A tryptophan stands at one end of the binding site on this target, a response regulator from Enhydrobacter sp. The site follows a helix and takes in neighbouring loops, and the starting design is a 73-residue helical minibinder. All structures and binding changes described here are computed, and none has been checked by measurement.

Target sequence: MASFNNPKAGQDPGRLDGLNILVAEDDFVIAEYVRTVIEWAGGSAIGPAAMVANARTLAMTEPLDGAVLDIQLRDGDAVPIMDLLDSRGVPFVVLTGHAHTVLPNRFHHAPYLAKPFEEAELIRRLAEALEYGRAPLPAWRHMTSRARGNC

Starting binder: PSFPEILMRRLIRLYLDRARAEHGPNVSDEQIEAAVDELMDAYRELKRPGGESEEVLDEIRARALREMREMAQ

In silico complex, binder last:
Amino acid sequence: MASFNNPKAGQDPGRLDGLNILVAEDDFVIAEYVRTVIEWAGGSAIGPAAMVANARTLAMTEPLDGAVLDIQLRDGDAVPIMDLLDSRGVPFVVLTGHAHTVLPNRFHHAPYLAKPFEEAELIRRLAEALEYGRAPLPAWRHMTSRARGNC
Amino acid sequence: PSFPEILMRRLIRLYLDRARAEHGPNVSDEQIEAAVDELMDAYRELKRPGGESEEVLDEIRARALREMREMAQ
């Protein structure tokens, strides 16, 4: 790993090793940025999907550990995807260019990430989401080798 | 700077940082910042309102890799 001369040196790649993260975003630059950050951190980006219909199919069929979702996609808002992910116990981060004015209260538990954002901010918000979605954090981490994966 | 340009600059930096890790570990941060400026200029010349962002991204990513290999040589 090349050394970065940056003020966030403690936020190294690799924090997403082996995790499958759905990306639902219709802006090509944002989607590519999110995909690249996830993959450089060791994860696999599923998608990116620019449409609710495609993101829903992926959310139903793919093994997901988390998700990064824009509130608005090309064919509608992401609420149906959020409901589906909640039903599967898959945590998610919401990307927003605005305040939280359009989401139902039931989704206010999810970390929000304002655009524009930096790599470290995206990774931090994903980590927050993953921790809350995986039960009590310290105990869960040593148990994750696969008690949860047998559901 | 506009929101799309802020993220594009960060994406370019990420492309270059990744390429440095693989192909040019001795390339300095000053060289990287200069390359970021050049690639942002290229992006501004190539982008179109509301269109072809994927093709532009592919071209910018390809240029970033080529610049890294040249800087590393």

Every edit is made to the binder, on the best design so far.

## Mutant 1

If L11R, Y15H and A21V are made, binding is likely to be far poorer. Originally, binder Leu11 packs on target Glu32 and Tyr33, Tyr15 hydrogen-bonds to that glutamate, and Ala21 has no steady contact. The mutant cannot be placed confidently, and no single edit can be blamed.

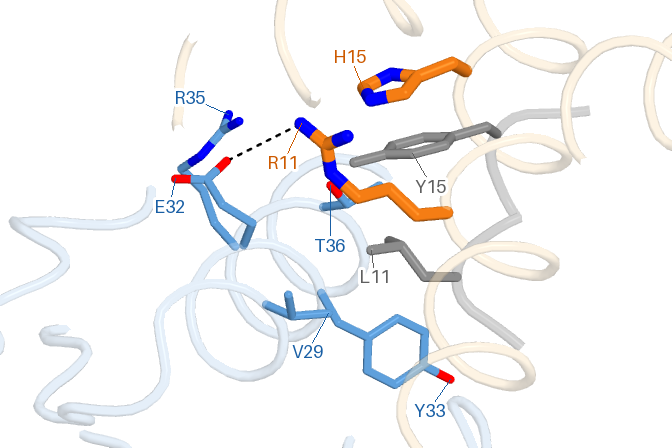
L11R and Y15H, with old side chains gray, new ones orange, and target Val29, Glu32, Tyr33, Arg35 and Thr36 blue. In every panel, a dashed line is a polar contact in that particular model; only those that persist from model to model count as bonds in the text.

## Mutant 2

Versus the best design so far, R61H probably binds about equally well. On the binder's third helix, Arg61 forms a salt bridge with target Glu32 but lies near the like-charged Arg35. Histidine gives up both, so attraction and repulsion may cancel. Binder Ala21 also gains packing on target Trp40.

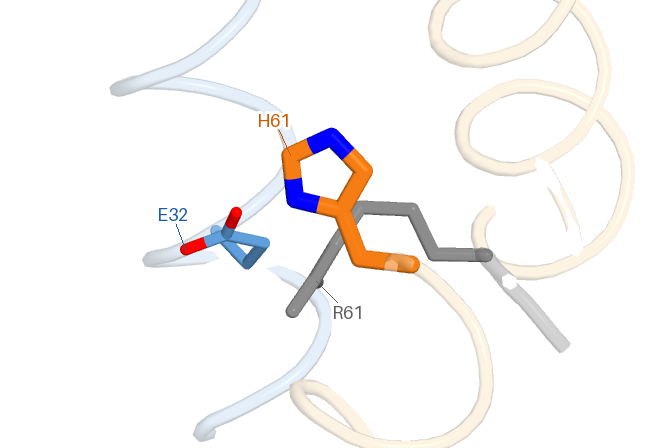
R61H with target Glu32.

## Mutant 3

The binder with Y43W is predicted to match the best design so far. Tyr43, on its second helix, only grazes target Val29, and tryptophan finds no steady contact, so little seems to be lost.

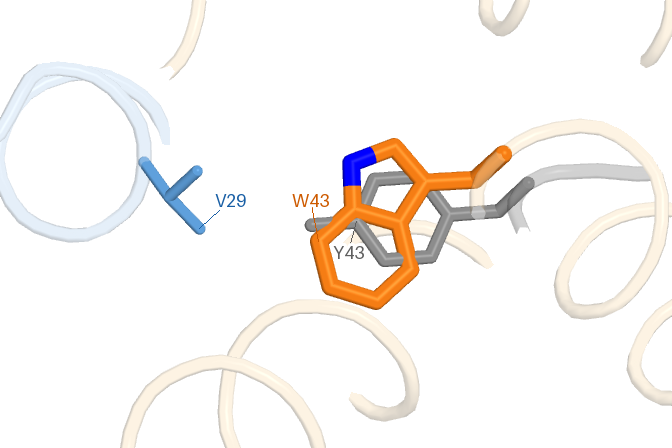
Y43W with target Val29.

## Mutant 4

L11Y is probably indistinguishable in binding from the best design so far. Tyrosine packs on target Glu32 and Tyr33 as leucine does, suggesting that this first-helix position has room for a ring. Binder Leu57 loses target Val29 at no evident net cost.

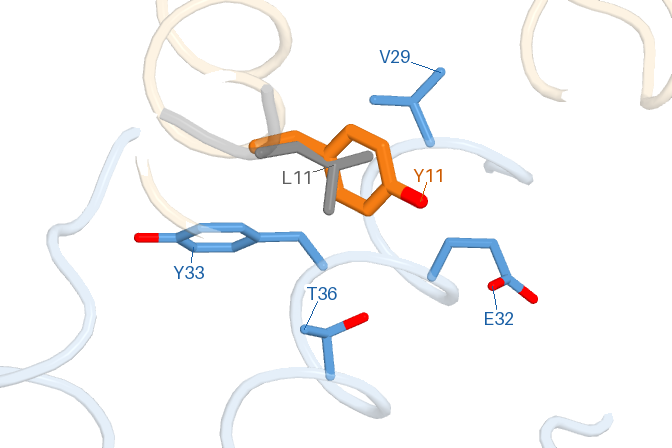
L11Y with target Val29, Glu32, Tyr33 and Thr36.

## Mutant 5

Binding after L7M is predicted to be far better, and the edit is carried forward. Leu7, on the binder's first helix, packs on target Ile30 and Tyr33. Methionine keeps these and also reaches Pro116 and Phe117 in the adjacent target loop. A longer, unbranched side chain apparently bridges helix and loop better.

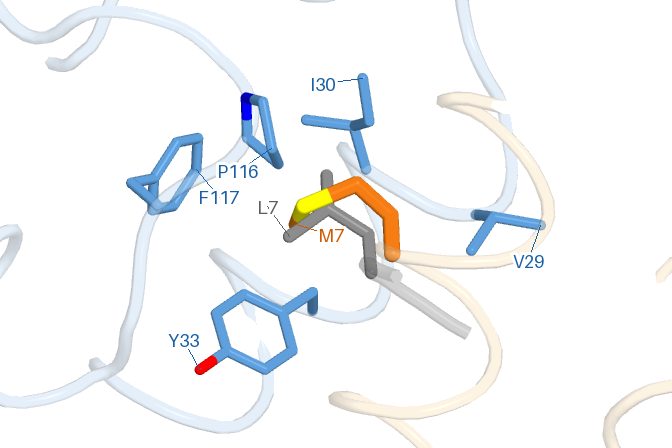
L7M with target Val29, Ile30, Tyr33, Pro116 and Phe117.

## Mutant 6

If R18Q is made, binding is likely to be poorer. Binder Arg18 lies against target Trp40, a pairing that suits a long cationic side chain and an aromatic ring. With glutamine the binder adopts a different pose, and the residue merely brushes target Phe28. The arginine may help fix the first helix in place.

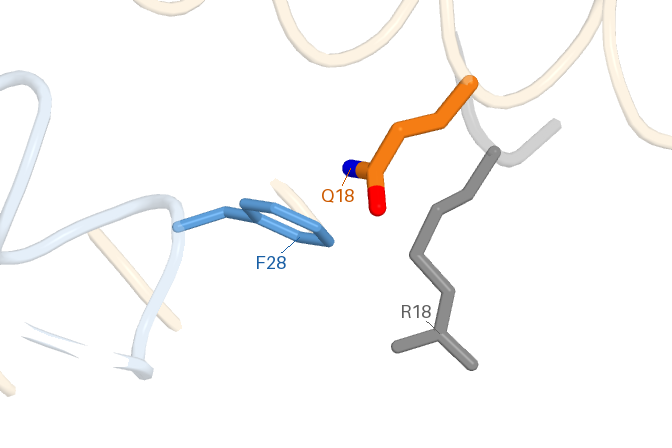
R18Q with target Phe28, the old binder laid onto the new pose.

## Mutant 7

Versus the best design so far, M7Q is probably the stronger binder, and it is kept. Glutamine retains methionine's packing on target Ile30 and Pro116, gives up packing on Tyr33 and Phe117, and adds Val29. It also hydrogen-bonds to the target backbone at Phe117. Similar reach with a polar tip likely explains the gain.

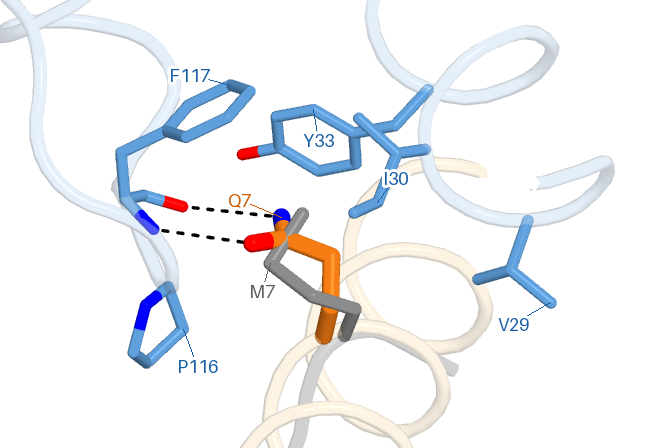
M7Q with target Val29, Ile30, Tyr33, Pro116 and Phe117.

## Mutant 8

The binder with G50N is predicted to underperform the best design so far. Its loop residue Gly50 has no steady contact, and asparagine scarcely meets target Arg74. The pose shifts: target Phe28 trades binder Glu54 and Leu57 for Leu11 and Leu39, Leu57 leaves target Val29, and binder Arg18 nears the like-charged target Arg35. The loop may depend on glycine's flexibility.

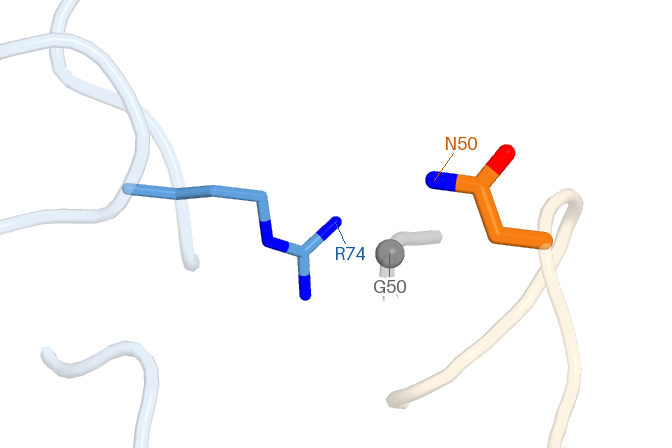
G50N with target Arg74, the old binder laid onto the new pose.

## Mutant 9

L11V probably binds far more loosely than the best design so far. Valine keeps target Tyr33 but loses Glu32. Binder Leu14 gains target Val37, while Leu57 loses Val29. Since leucine and tyrosine both serve here, valine is probably too short, and its β-branching also suits a helix poorly.

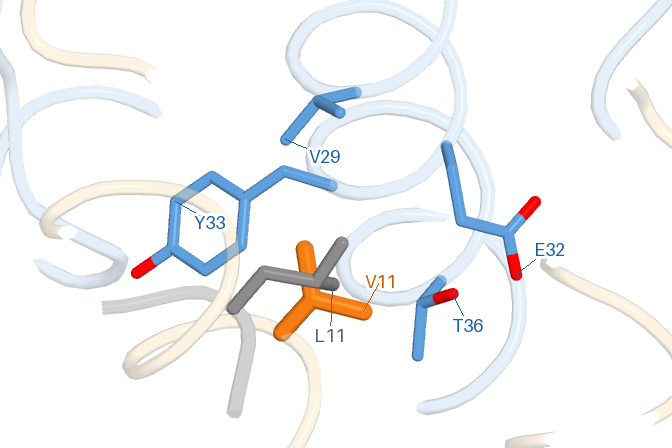
L11V with target Val29, Glu32, Tyr33 and Thr36.

## Mutant 10

Binding after L14V is expected to be worse than that of the best design so far. Binder Leu14 spans target Tyr33 and Thr36, whereas valine reaches only Tyr33. Shortening this first-helix side chain plausibly leaves the target helix less well covered.

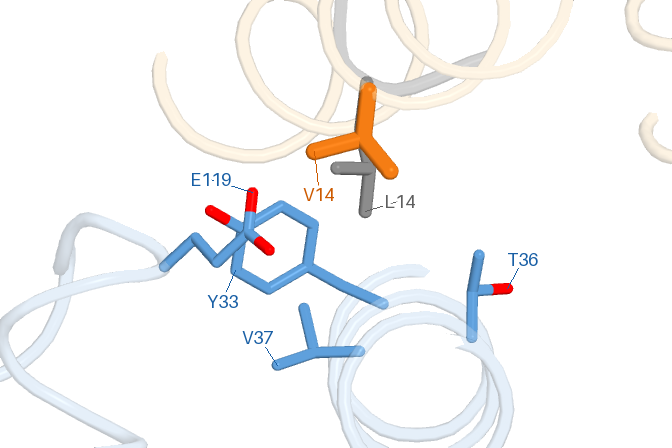
L14V with target Tyr33, Thr36, Val37 and Glu119.

## Mutant 11

If R10E, L11F and E54Y are made, binding is likely to be poorer. Binder Arg10 packs on target Tyr33, Phe117 and Glu118, hydrogen-bonds to the Phe117 backbone and forms a salt bridge with Glu118. Glutamate keeps only Tyr33 and brings a like charge near Glu118.

Binder Phe11 adds target Thr36 to leucine's contacts. Binder Tyr54 keeps target Phe28 and hydrogen-bonds to Glu32, which binder Tyr15 leaves for Trp40. The charge reversal is a plausible cause, but this mutant does not separate the edits.

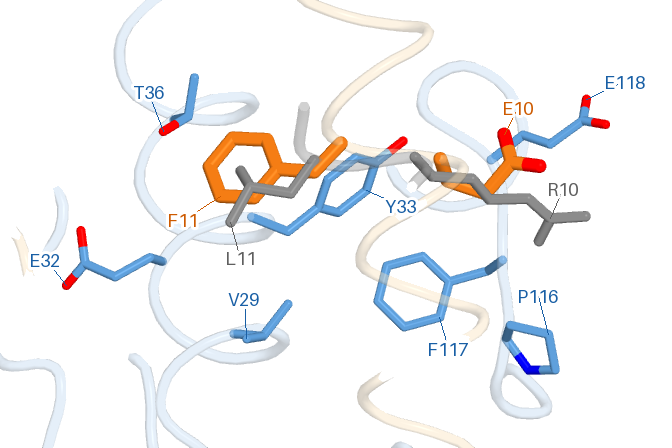
R10E and L11F with target Val29, Glu32, Tyr33, Thr36, Pro116, Phe117 and Glu118.

## Mutant 12

Versus the best design so far, R10E alone is probably the weaker binder. Again the target's Phe117 backbone loses its hydrogen bond from this position, and Glu118 faces an acid instead of a salt-bridge partner. This edit is thus sufficient for a predicted loss, suggesting that the target loop prefers a positively charged donor.

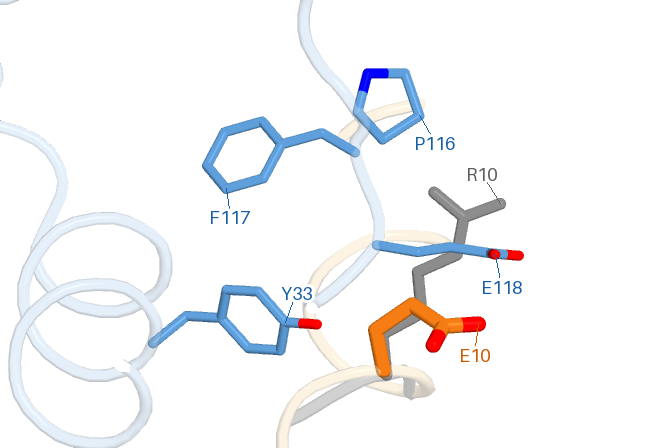
R10E with target Tyr33, Pro116, Phe117 and Glu118.

## Mutant 13

The binder with Y15R is predicted to fall short of the best design so far. Binder Tyr15 packs on and hydrogen-bonds to target Glu32. Arginine substitutes a salt bridge, and binder Arg61 is no longer close to target Arg35. Both changes look favorable electrostatically, so the ring's packing may be worth more than an exposed ion pair.

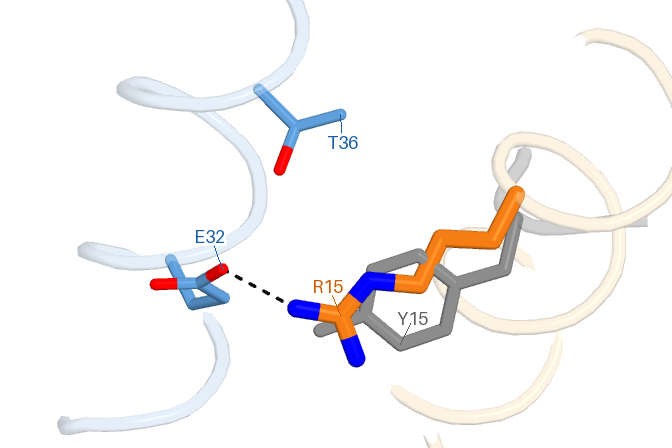
Y15R with target Glu32 and Thr36.

## Mutant 14

Together, Q7G, Y15R and E54H probably bind far more loosely than the best design so far. They remove binder Gln7's hydrogen bond to the target Phe117 backbone, Tyr15's ring on target Glu32, and the glutamate that packs on target Phe28. No reliable placement emerges. Y15R is already unfavorable alone, and glycine may both leave a gap and weaken the helix, but the shares are unknown.

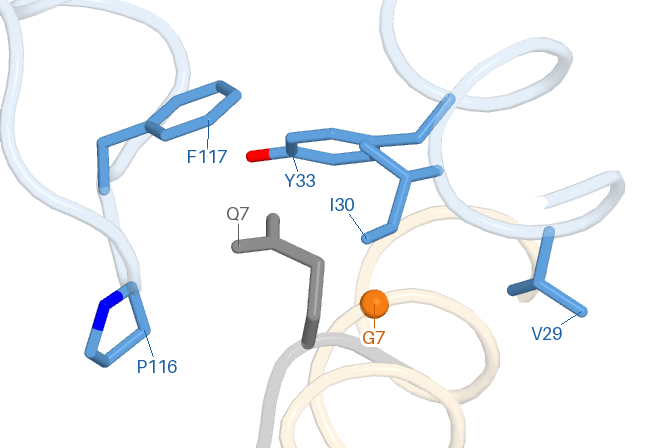
Q7G with target Val29, Ile30, Tyr33, Pro116 and Phe117.

## Mutant 15

Binding after F3I, P4Q and N26D is predicted to be better, and all are carried forward. Near the start of the binder's first helix, Ile3 packs on target Lys115 and Pro116 as phenylalanine does. Pro4 has no steady contact, whereas Gln4 hydrogen-bonds to target Asp27 and packs on Val29. Binder loop position 26 stays off the interface, and binder Arg61 no longer lies near target Arg35. The new hydrogen bond may contribute, though no edit is isolated.

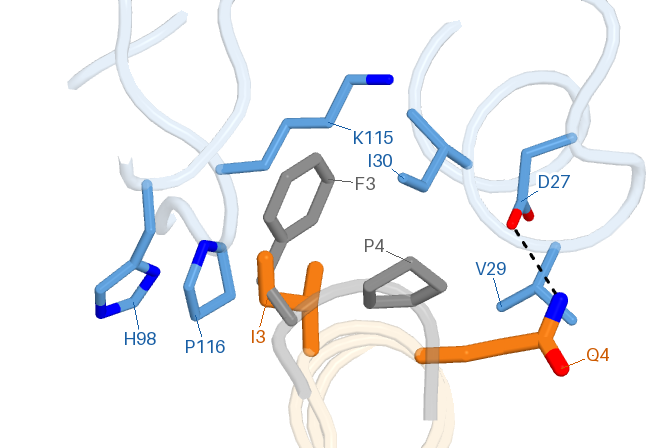
F3I and P4Q with target Asp27, Val29, Ile30, His98, Lys115 and Pro116.

## Mutant 16

If Y15F, E22D and L57R are made, binding is likely to be far poorer. The pose changes, and binder Phe15, lacking the hydroxyl that bonds to target Glu32, leaves Glu32 and Thr36 for Val29. Binder Asp22 loses glutamate's faint touch on target Trp40. Binder Arg57 keeps none of leucine's packing on target Phe28, Val29 and Glu32. A charge probably suits that largely hydrophobic patch poorly, but the edits cannot be judged separately.

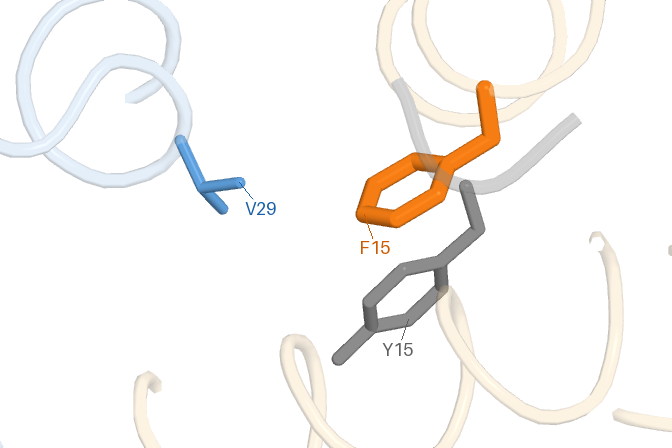
Y15F with target Val29, the old binder laid onto the new pose.

## Mutant 17

Versus the best design so far, the variant with R9E and Y43F is probably the stronger binder, and both edits are kept. Binder position 9 has no steady contact before or after. Where Tyr43 only grazes target Val29, Phe43 packs on Phe28, Val29 and Glu32 in a shifted pose.

Binder Leu11 gains target Thr36, Leu14 moves from Thr36 to Glu119, and Gln4 adds packing on Asp27. Binder Gln7 loses target Val29, and Tyr15 loses its hydrogen bond to Glu32. A ring smaller and less polar than tyrosine or tryptophan may settle more closely here, although R9E could also contribute.

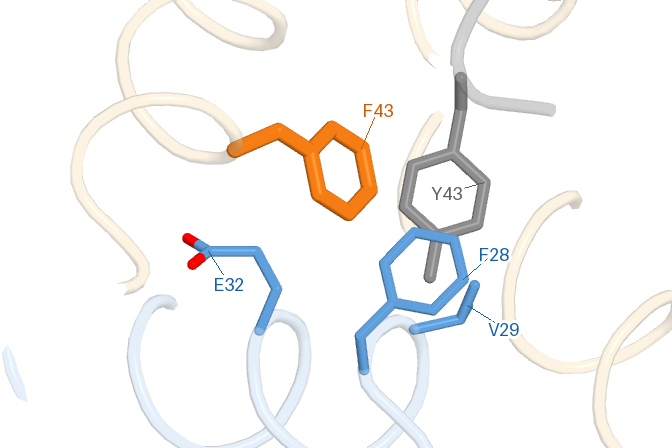
Y43F with target Phe28, Val29 and Glu32, the old binder laid onto the new pose.

## Final design

Mutant 17 is the best design overall, differing from the start by F3I, P4Q, L7Q, R9E, N26D and Y43F. It is predicted to bind far better than the start, and its interface is modelled with confidence.

Final binder: PSIQEIQMERLIRLYLDRARAEHGPDVSDEQIEAAVDELMDAFRELKRPGGESEEVLDEIRARALREMREMAQ

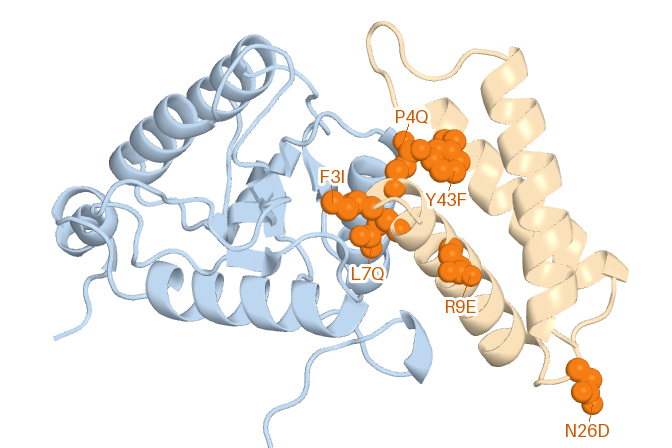
The final complex, with the target pale blue, the binder pale orange, and side chains that differ from the start as orange spheres.

## What the target wants

The predictions favor a first helix that spans the target's Tyr33 helix and Pro116 loop. Binder position 7 does best with long, unbranched glutamine, and it joins Arg10 in hydrogen-bonding to the target Phe117 backbone. Arg10 also pairs with target Glu118. Positions 11 and 14 suit the reach of leucine, with tyrosine tolerated at 11. Binder Tyr15 and Arg18 both rest on target Trp40 in the final model.

Binder Gln4 at target Asp27 and Phe43 at target Phe28 and Val29 are also favored, though each arrives with other edits. Binder Leu46, Arg48 and Ile60 complete the packing around target Phe28.

The predictions argue against valine at binder position 11 or 14, glutamate at 10, arginine at 15, glutamine at 18 and asparagine in place of Gly50.